# Mutational analysis of a nanobody designed against an SgrR family regulator

The target is an SgrR family transcriptional regulator from Bacillaceae, or possibly one domain of it.

Target sequence: MMRYGTYYLQLCDLFSTEDLIEVPLTRLAEEWKITTRYAKKIIQELHKQQIIEWTPGRGRGNLSKLRLLYDKHEVVIGLAKEHVRKRKIQEAFSVIQTHAPEVKENFVDWLSDPSL

Starting nanobody (VHH), numbered sequentially along the chain: QVQLVESGGGPVEAGGSLRLSCAASGRTTDIFRMAWFRQAPGKEREFLSVLGLYSGRISIADSVKGRFTMSRDPAKITVYLQMNGLKPEDTAVYYCAALVYFGPYSSTNEDAYSDWGQGTQVTVSS

Folding the sequences together gives this model.
């Protein structure tokens, strides 16, 4: 299970064209409508799980350097499958529609697979 | 569980070409990536290429870049390895592998792959 997977997908949406992301954690906190302390906790956890590379900025307000290591489409499908396992079908389709509607048919194929 | 069946191996003269196929069956909708590896006698298993089924991304190992290409059948879970300019050092058992959970882009580690074919022998004579 990927902890904070929906925050990871939001990073993929905000920075989908960038190879190296330079952003202050305060900007992420504003975007996510949370405290900077909580934003840092999320980034620390994603880094600990090796889902991102993270080099903290020097000093207050300095840019963090991030690199996103997981494929957006794979994460969307993986999180949707976790929602189904918890019997949360609406949430599964919501994550797909929000972040990668193009993989909806692949997900429906999985959900309909009789070998499951 | 996913079953993988490789085909297309065999003897070939140096400079020749082969096209390997790997057909997946079973719970194929569980597959995130399909990959090719090879193992020469007395050597460790070597990553060759991987295709992400959702991303469409293909990565090829530097050692065979320019000679080997990977592709898929758009209608089914079948992947191909086109091998050109074959050399005696390409002699190996070639394996198809499937990854059924997501992980980092750059993972070429064989331990990440849960399902493997039995392999197909490629023998390149000089």
């Amino acid at each position: 299970m990927m902890r904070y997977g929906t925050y990871y997908l939001q990073l993929c949406d905000l920075f989908s064209t960038e190879d190296l992301i330079e952003v202050p954690l305060t900007r992420l906190a504003e975007e996510w409508k949370i405290t900077t302390r909580y934003a840092k906790k999320i980034i620390q956890e994603l880094h600990k799980q090796q889902i991102i590379e993270w080099t903290p900025g020097r000093g207050r307000g300095n840019l963090s350097k991030l690199r996103l290591l997981y494929d957006k489409h794979e994460v969307v499908i993986g999180l949707a499958k976790e929602h189904v396992r918890k019997r949360k079908i609406q949430e599964a389709f919501s994550v797909i529609q929000t972040h990668a509607p193009e993989v909806k048919e692949n997900f429906v194929d999985w959900l309909s697979d009789p070998s499951l | 569980q996913v079953q993988l069946v490789e085909s297309g191996g065999g003897p070939v003269e140096a400079g020749g070409s082969l096209r390997l196929s790997c057909a997946a069956s079973g719970r194929t909708t569980d597959i995130f990536r399909m990959a090719w590896f090879r193992q020469a006698p007395g050597k460790e298993r070597e990553f060759l290429s991987v295709l992400g089924l959702y991303s469409g991304r293909i990565s090829i190992a530097d050692s065979v870049k320019g000679r080997f290409t990977m592709s898929r059948d758009p209608a089914k879970i079948t992947v191909y390895l086109q091998m050109n300019g074959l050399k005696p050092e390409d002699t190996a058992v070639y394996y198809c592998a499937a990854l059924v959970y997501f992980g980092p882009y750059s993972s070429t580690n064989e331990d990440a792959y849960s399902d493997w074919g039995q392999g197909t022998q490629v023998t390149v004579s000089s």

All structures and outcomes described here are computed predictions, and none has been checked by experiment.

(1) The first variant combines F32I in CDR1 with S55P in CDR2 and is a far poorer predicted binder than its parent sequence, the starting design. In the parent, binder Phe32 rests against Glu74 and Ile77 on a target helix, while Ser55 only grazes target Asp71 and His73. The variant cannot be placed reliably on the target. Loss of the aromatic ring or the backbone restriction of proline could be responsible, but the two effects cannot be separated. Neither mutation is kept.

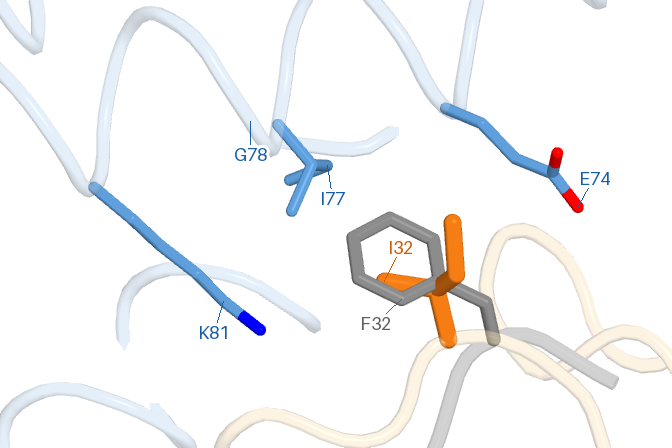
F32I beside target Glu74, Ile77, Gly78 and Lys81, with the old side chain in gray, the new one in orange and target residues in blue. These views use one predicted model apiece and draw its polar contacts as dashes; a bond that most other predictions lack is treated as absent in the text.

(2) With S106P in CDR3, predicted binding is greatly reduced. Binder Ser106 has no consistent contact with the target, yet its replacement leaves no dependable binding mode. Lost side-chain contacts cannot explain this, although proline may disfavor the loop shape that presents the neighboring residues. Serine stays.

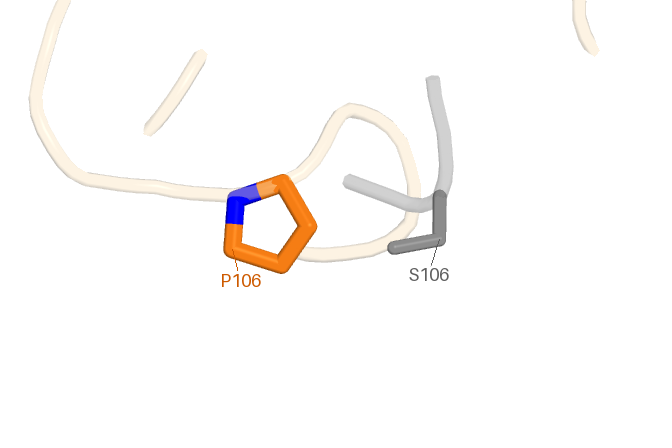
S106P, with the variant superimposed on the parent pose and no target residue near enough to draw.

(3) T29S, in CDR1, gives a poorer predicted binder. Binder Thr29 lies against target Asp109 and Trp110 and hydrogen bonds to Asp113. Serine preserves that bond and the Trp110 contact, and adds packing against Asp113 and a backbone hydrogen bond to target Lys81, but it loses Asp109. The threonine methyl group probably improves the fit against this helix, and Thr29 is retained.

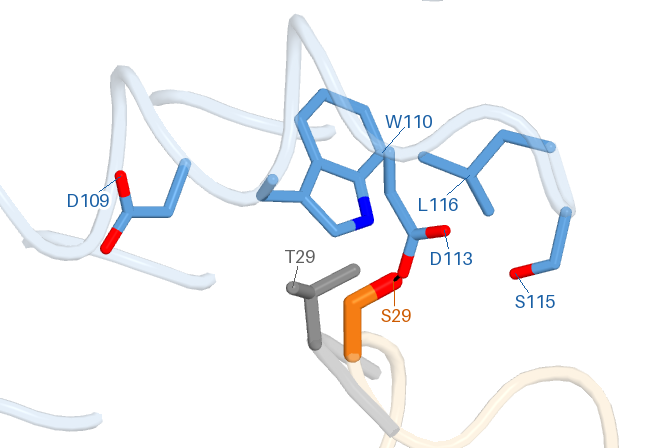
T29S with target Asp109, Trp110, Asp113, Ser115 and Leu116.

(4) When R27H in CDR1 is paired with S55L in CDR2, predicted binding is sharply reduced. Binder Arg27 reaches the target's C-terminal Ser115 and Leu116 and hydrogen bonds to the Ser115 backbone, whereas Ser55 sits at the margin of the interface. No reliable complex emerges for the variant. Histidine may lack the reach of arginine, or leucine may be ill suited to the polar surroundings of target Asp71. Both mutations are discarded.

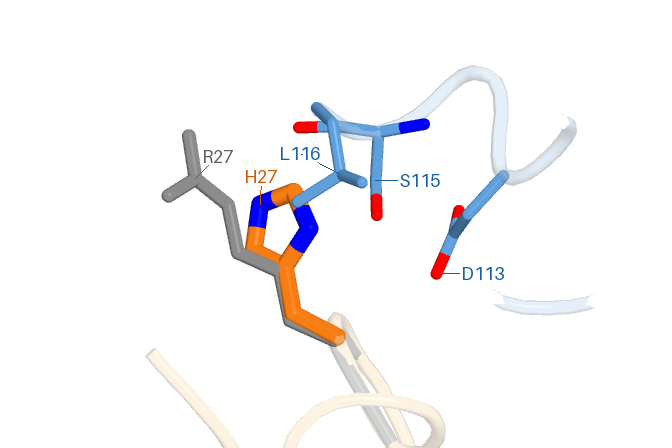
R27H, with the variant overlaid on the parent pose, near target Asp113, Ser115 and Leu116.

(5) The variant carrying F32Y in CDR1 and F102I in CDR3 is a better predicted binder. Binder Tyr32 keeps the ring contacts with target Glu74 and Ile77 and adds hydrogen bonds to Lys81 and the Gly78 backbone. Binder Ile102 covers target Met2, Tyr70, Glu74 and Val75, as phenylalanine does, but no longer reaches Gly78. Elsewhere, binder Arg27 gains packing and a salt bridge with target Asp113, and binder Arg33 trades packing against Glu74 for a hydrogen bond to the Leu69 backbone. In CDR3, Pro104 loosens from target Tyr70, and Tyr105 loses its backbone bond to Leu69. The smaller isoleucine may leave room near Gly78 for the new hydroxyl, although neither mutation can be credited alone. This variant becomes the parent sequence.

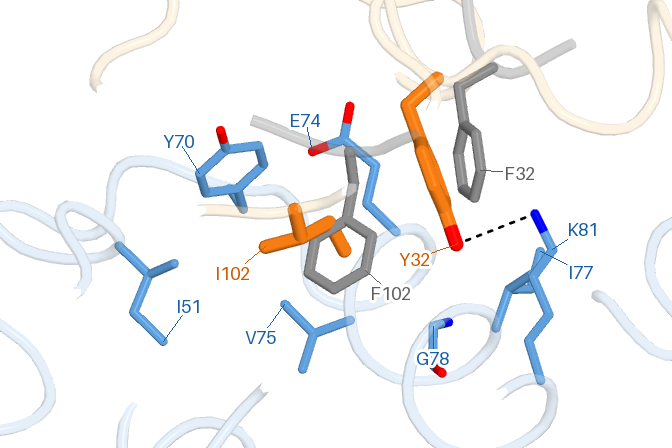
F102I and F32Y among target Ile51, Tyr70, Glu74, Val75, Ile77, Gly78 and Lys81.

(6) With Y105G in CDR3, predicted binding is improved. In the current parent, binder Tyr105 only brushes target Gln49, Gln50 and Tyr70. Gly105 instead uses its backbone to hydrogen bond with Tyr70 and the backbone of Gln50. Binder Leu99 also settles against target Tyr70, and binder Thr29 against Asp113, while the Arg27 salt bridge, the Tyr32 bond to Gly78 and a contact between binder Tyr54 and target His73 disappear. Removing a bulky, little-used side chain plausibly lets the loop approach more closely. Y105G is carried forward.

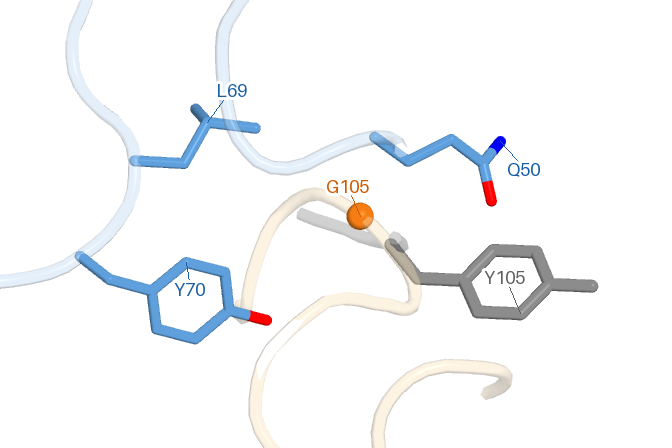
Y105G with target Gln50, Leu69 and Tyr70, the old binder being superimposed on the new pose.

(7) R33L, in CDR1, makes a much poorer predicted binder. Binder Arg33 forms a salt bridge with target Glu74, hydrogen bonds to the Leu69 backbone and leans on Tyr70. Leucine can supply neither polar interaction, which likely explains why the variant has no well-defined position on the target. Arginine is kept.

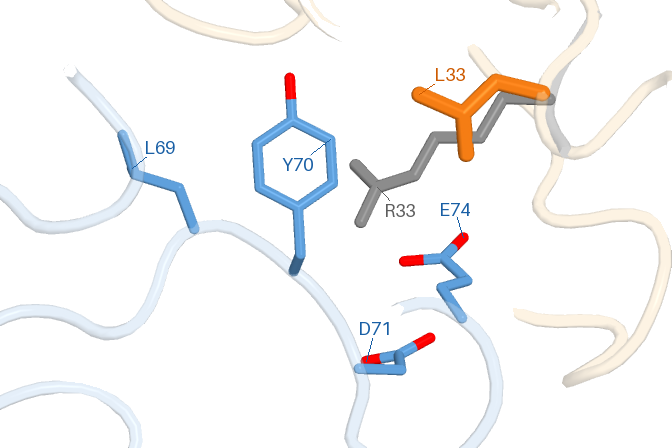
R33L, with the variant placed on the parent pose, beside target Leu69, Tyr70, Asp71 and Glu74.

(8) Combining R27L in CDR1 with S106T in CDR3 greatly reduces predicted binding. Binder Arg27 contacts target Leu116, and leucine contacts Ser115 instead. At binder position 106, serine and threonine alike only skim target Glu53 and Leu69. These small differences do not explain so large an effect, though losing a positive charge near target Asp113 may contribute. The parent sequence stands.

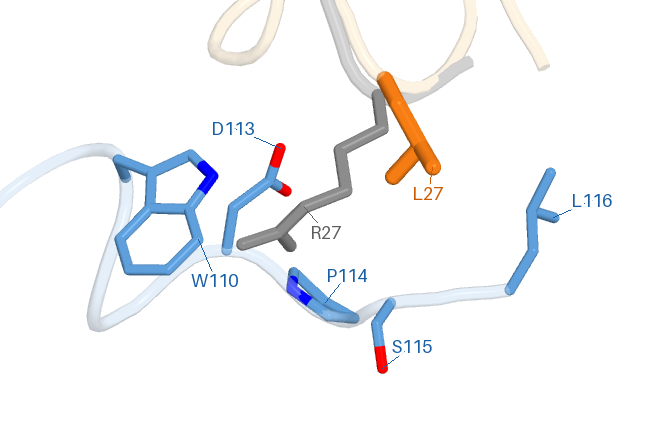
R27L with target Trp110, Asp113, Pro114, Ser115 and Leu116.

(9) The CDR3 mutation G105E yields a far poorer predicted binder. The backbone bonds from binder Gly105 to target Gln50 and Tyr70 vanish, and glutamate finds no lasting partner. Binder Thr29 also loses its packing against Asp113, and binder Arg33 its contacts with Leu69 and Tyr70. Since glycine outperforms both tyrosine and glutamate, the close approach of this loop appears to leave little room for a large side chain. Gly105 remains.

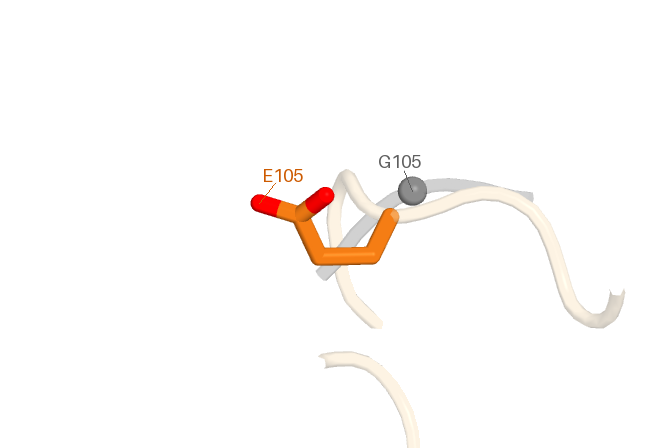
G105E, with the old binder overlaid on the new pose and no target residue within drawing distance.

(10) With D30S in CDR1, predicted binding is strongly reduced. Binder Asp30 hydrogen bonds to target Trp110. In the variant the nanobody sits differently, with Ser30 bonding to target Asp109 and, through its backbone, to Asn106. The aspartate, a good acceptor for the indole NH, may help set the binder's orientation in a way that the new bonds do not. The mutation is dropped.

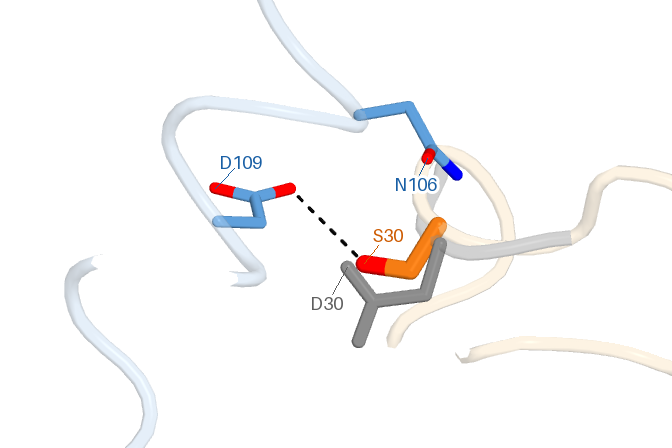
D30S near target Asn106 and Asp109, with the old binder superimposed on the new pose.

(11) I102L, in CDR3, produces a poorer predicted binder. Leucine keeps the contacts of binder Ile102 with target Tyr70 and Glu74 but loses Met2 and Val75. Binder Gly105 gains a hydrogen bond to target Gln50, while binder Arg33 loses Leu69 and Tyr70, and binder Ser55 loses a hydrogen bond to Asp71. Because the two side chains are isomers, branching probably influences how this loop and its neighbors are seated. Isoleucine is retained.

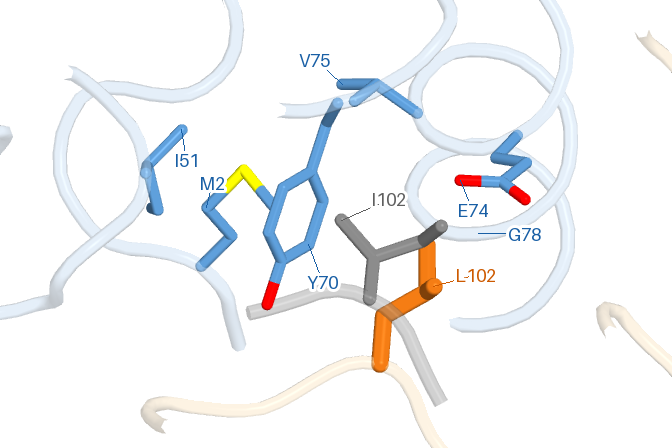
I102L among target Met2, Ile51, Tyr70, Glu74, Val75 and Gly78.

(12) The adjacent CDR1 mutations G26H and R27I give a much poorer predicted binder. In the parent, binder Gly26 lightly touches target Ser115 and Arg27 rests on Leu116. The variant's placement is too uncertain to describe, and it is set aside. Every replacement of Arg27 so far fares badly, suggesting a preference for its length or charge, but each is accompanied by a second mutation.

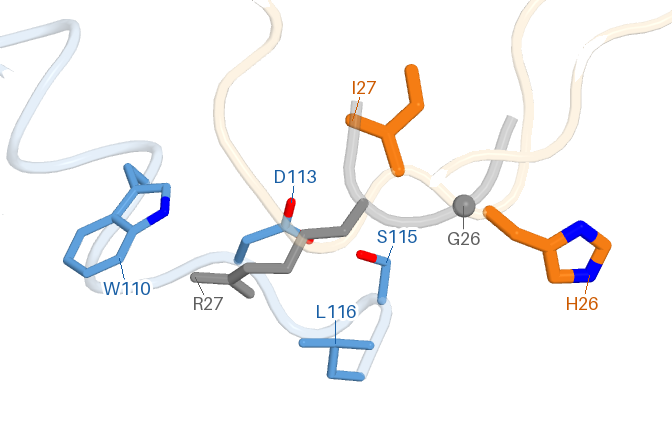
R27I and G26H, with the variant overlaid on the parent pose, near target Trp110, Asp113, Ser115 and Leu116.

(13) P104G, in CDR3, makes a better predicted binder. Binder Pro104 has only marginal contact with target Gln50 and Tyr70, whereas the Gly104 backbone hydrogen bonds to Tyr70. Glycine frees an amide NH and relaxes the backbone, either of which could enable this bond. The gain apparently outweighs the lost packing of binder Thr29 against target Asp113 and of binder Arg33 against Tyr70. P104G joins the parent sequence.

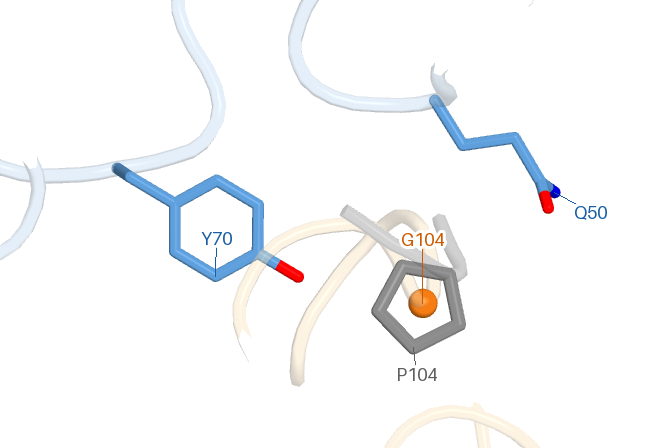
P104G beside target Gln50 and Tyr70.

(14) With Y32H in CDR1 and I102L in CDR3 together, predicted binding is reduced. Binder His32 keeps the contact with target Glu74 but loses Ile77 and the Lys81 hydrogen bond. Binder Leu102 here retains target Met2, Tyr70 and Glu74 and adds Val75, while binder Tyr54 gains a contact with Glu74. The shorter reach of histidine is a plausible cause, but I102L alone is unfavorable in variant 11, so either mutation may contribute. Neither is adopted.

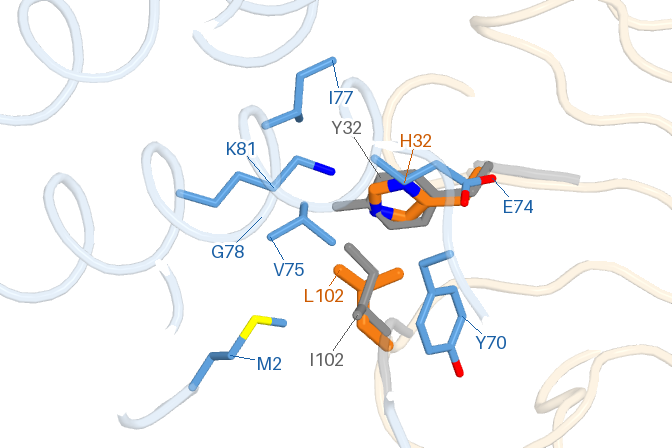
I102L and Y32H with target Met2, Tyr70, Glu74, Val75, Ile77, Gly78 and Lys81.

(15) Y101E, in CDR3, leaves predicted binding essentially unchanged. Both tyrosine and glutamate make only glancing contact with target Tyr70, so this binder side chain seems to contribute little. The parent sequence is kept.

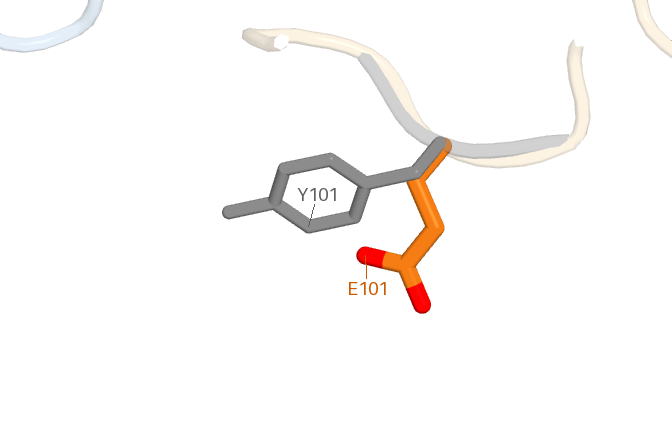
Y101E, with no target residue close enough to be shown.

The best design overall is variant 13, which carries F32Y, F102I, P104G and Y105G. It is a far better predicted binder than the starting nanobody, and its interface is modelled with confidence.

Final sequence: QVQLVESGGGPVEAGGSLRLSCAASGRTTDIYRMAWFRQAPGKEREFLSVLGLYSGRISIADSVKGRFTMSRDPAKITVYLQMNGLKPEDTAVYYCAALVYIGGGSSTNEDAYSDWGQGTQVTVSS

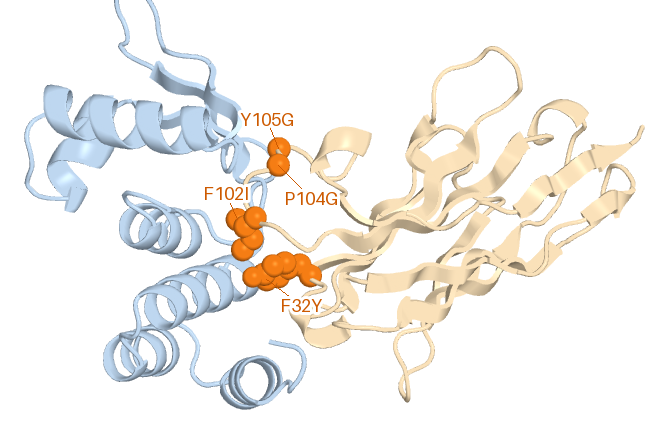
The final complex, with the target in pale blue, the binder in pale orange and side chains that differ from the start as orange spheres.

The predictions favor a binder that closely surrounds target Tyr70 and Glu74. In CDR3, this means a hydrophobic side chain at position 102, with isoleucine preferred to leucine, and glycines at 104 and 105. Together with Gly103, these glycines offer backbone hydrogen bonds to target Tyr70, while Gly105 also engages Gln50 and binder Leu99 adds packing.

In CDR1, the favored residues are Arg33 for its salt bridge to target Glu74, Tyr32 for its ring against Ile77 and hydroxyl toward Lys81, Asp30 as an acceptor for Trp110, and Thr29 for packing and a bond to Asp113. Arg27 at the target's C-terminus also appears worth keeping, though the evidence comes only from paired mutations. CDR2 completes the modelled interface, with Tyr54 against target Ile77 and Asn106, and Ser55 and Arg57 engaging Asp71.

Binder position 101 tolerates glutamate. The predictions argue against replacing the charged residues at 30 and 33 with neutral ones, placing a large side chain at 105, or stiffening CDR3 with proline at 104 or 106.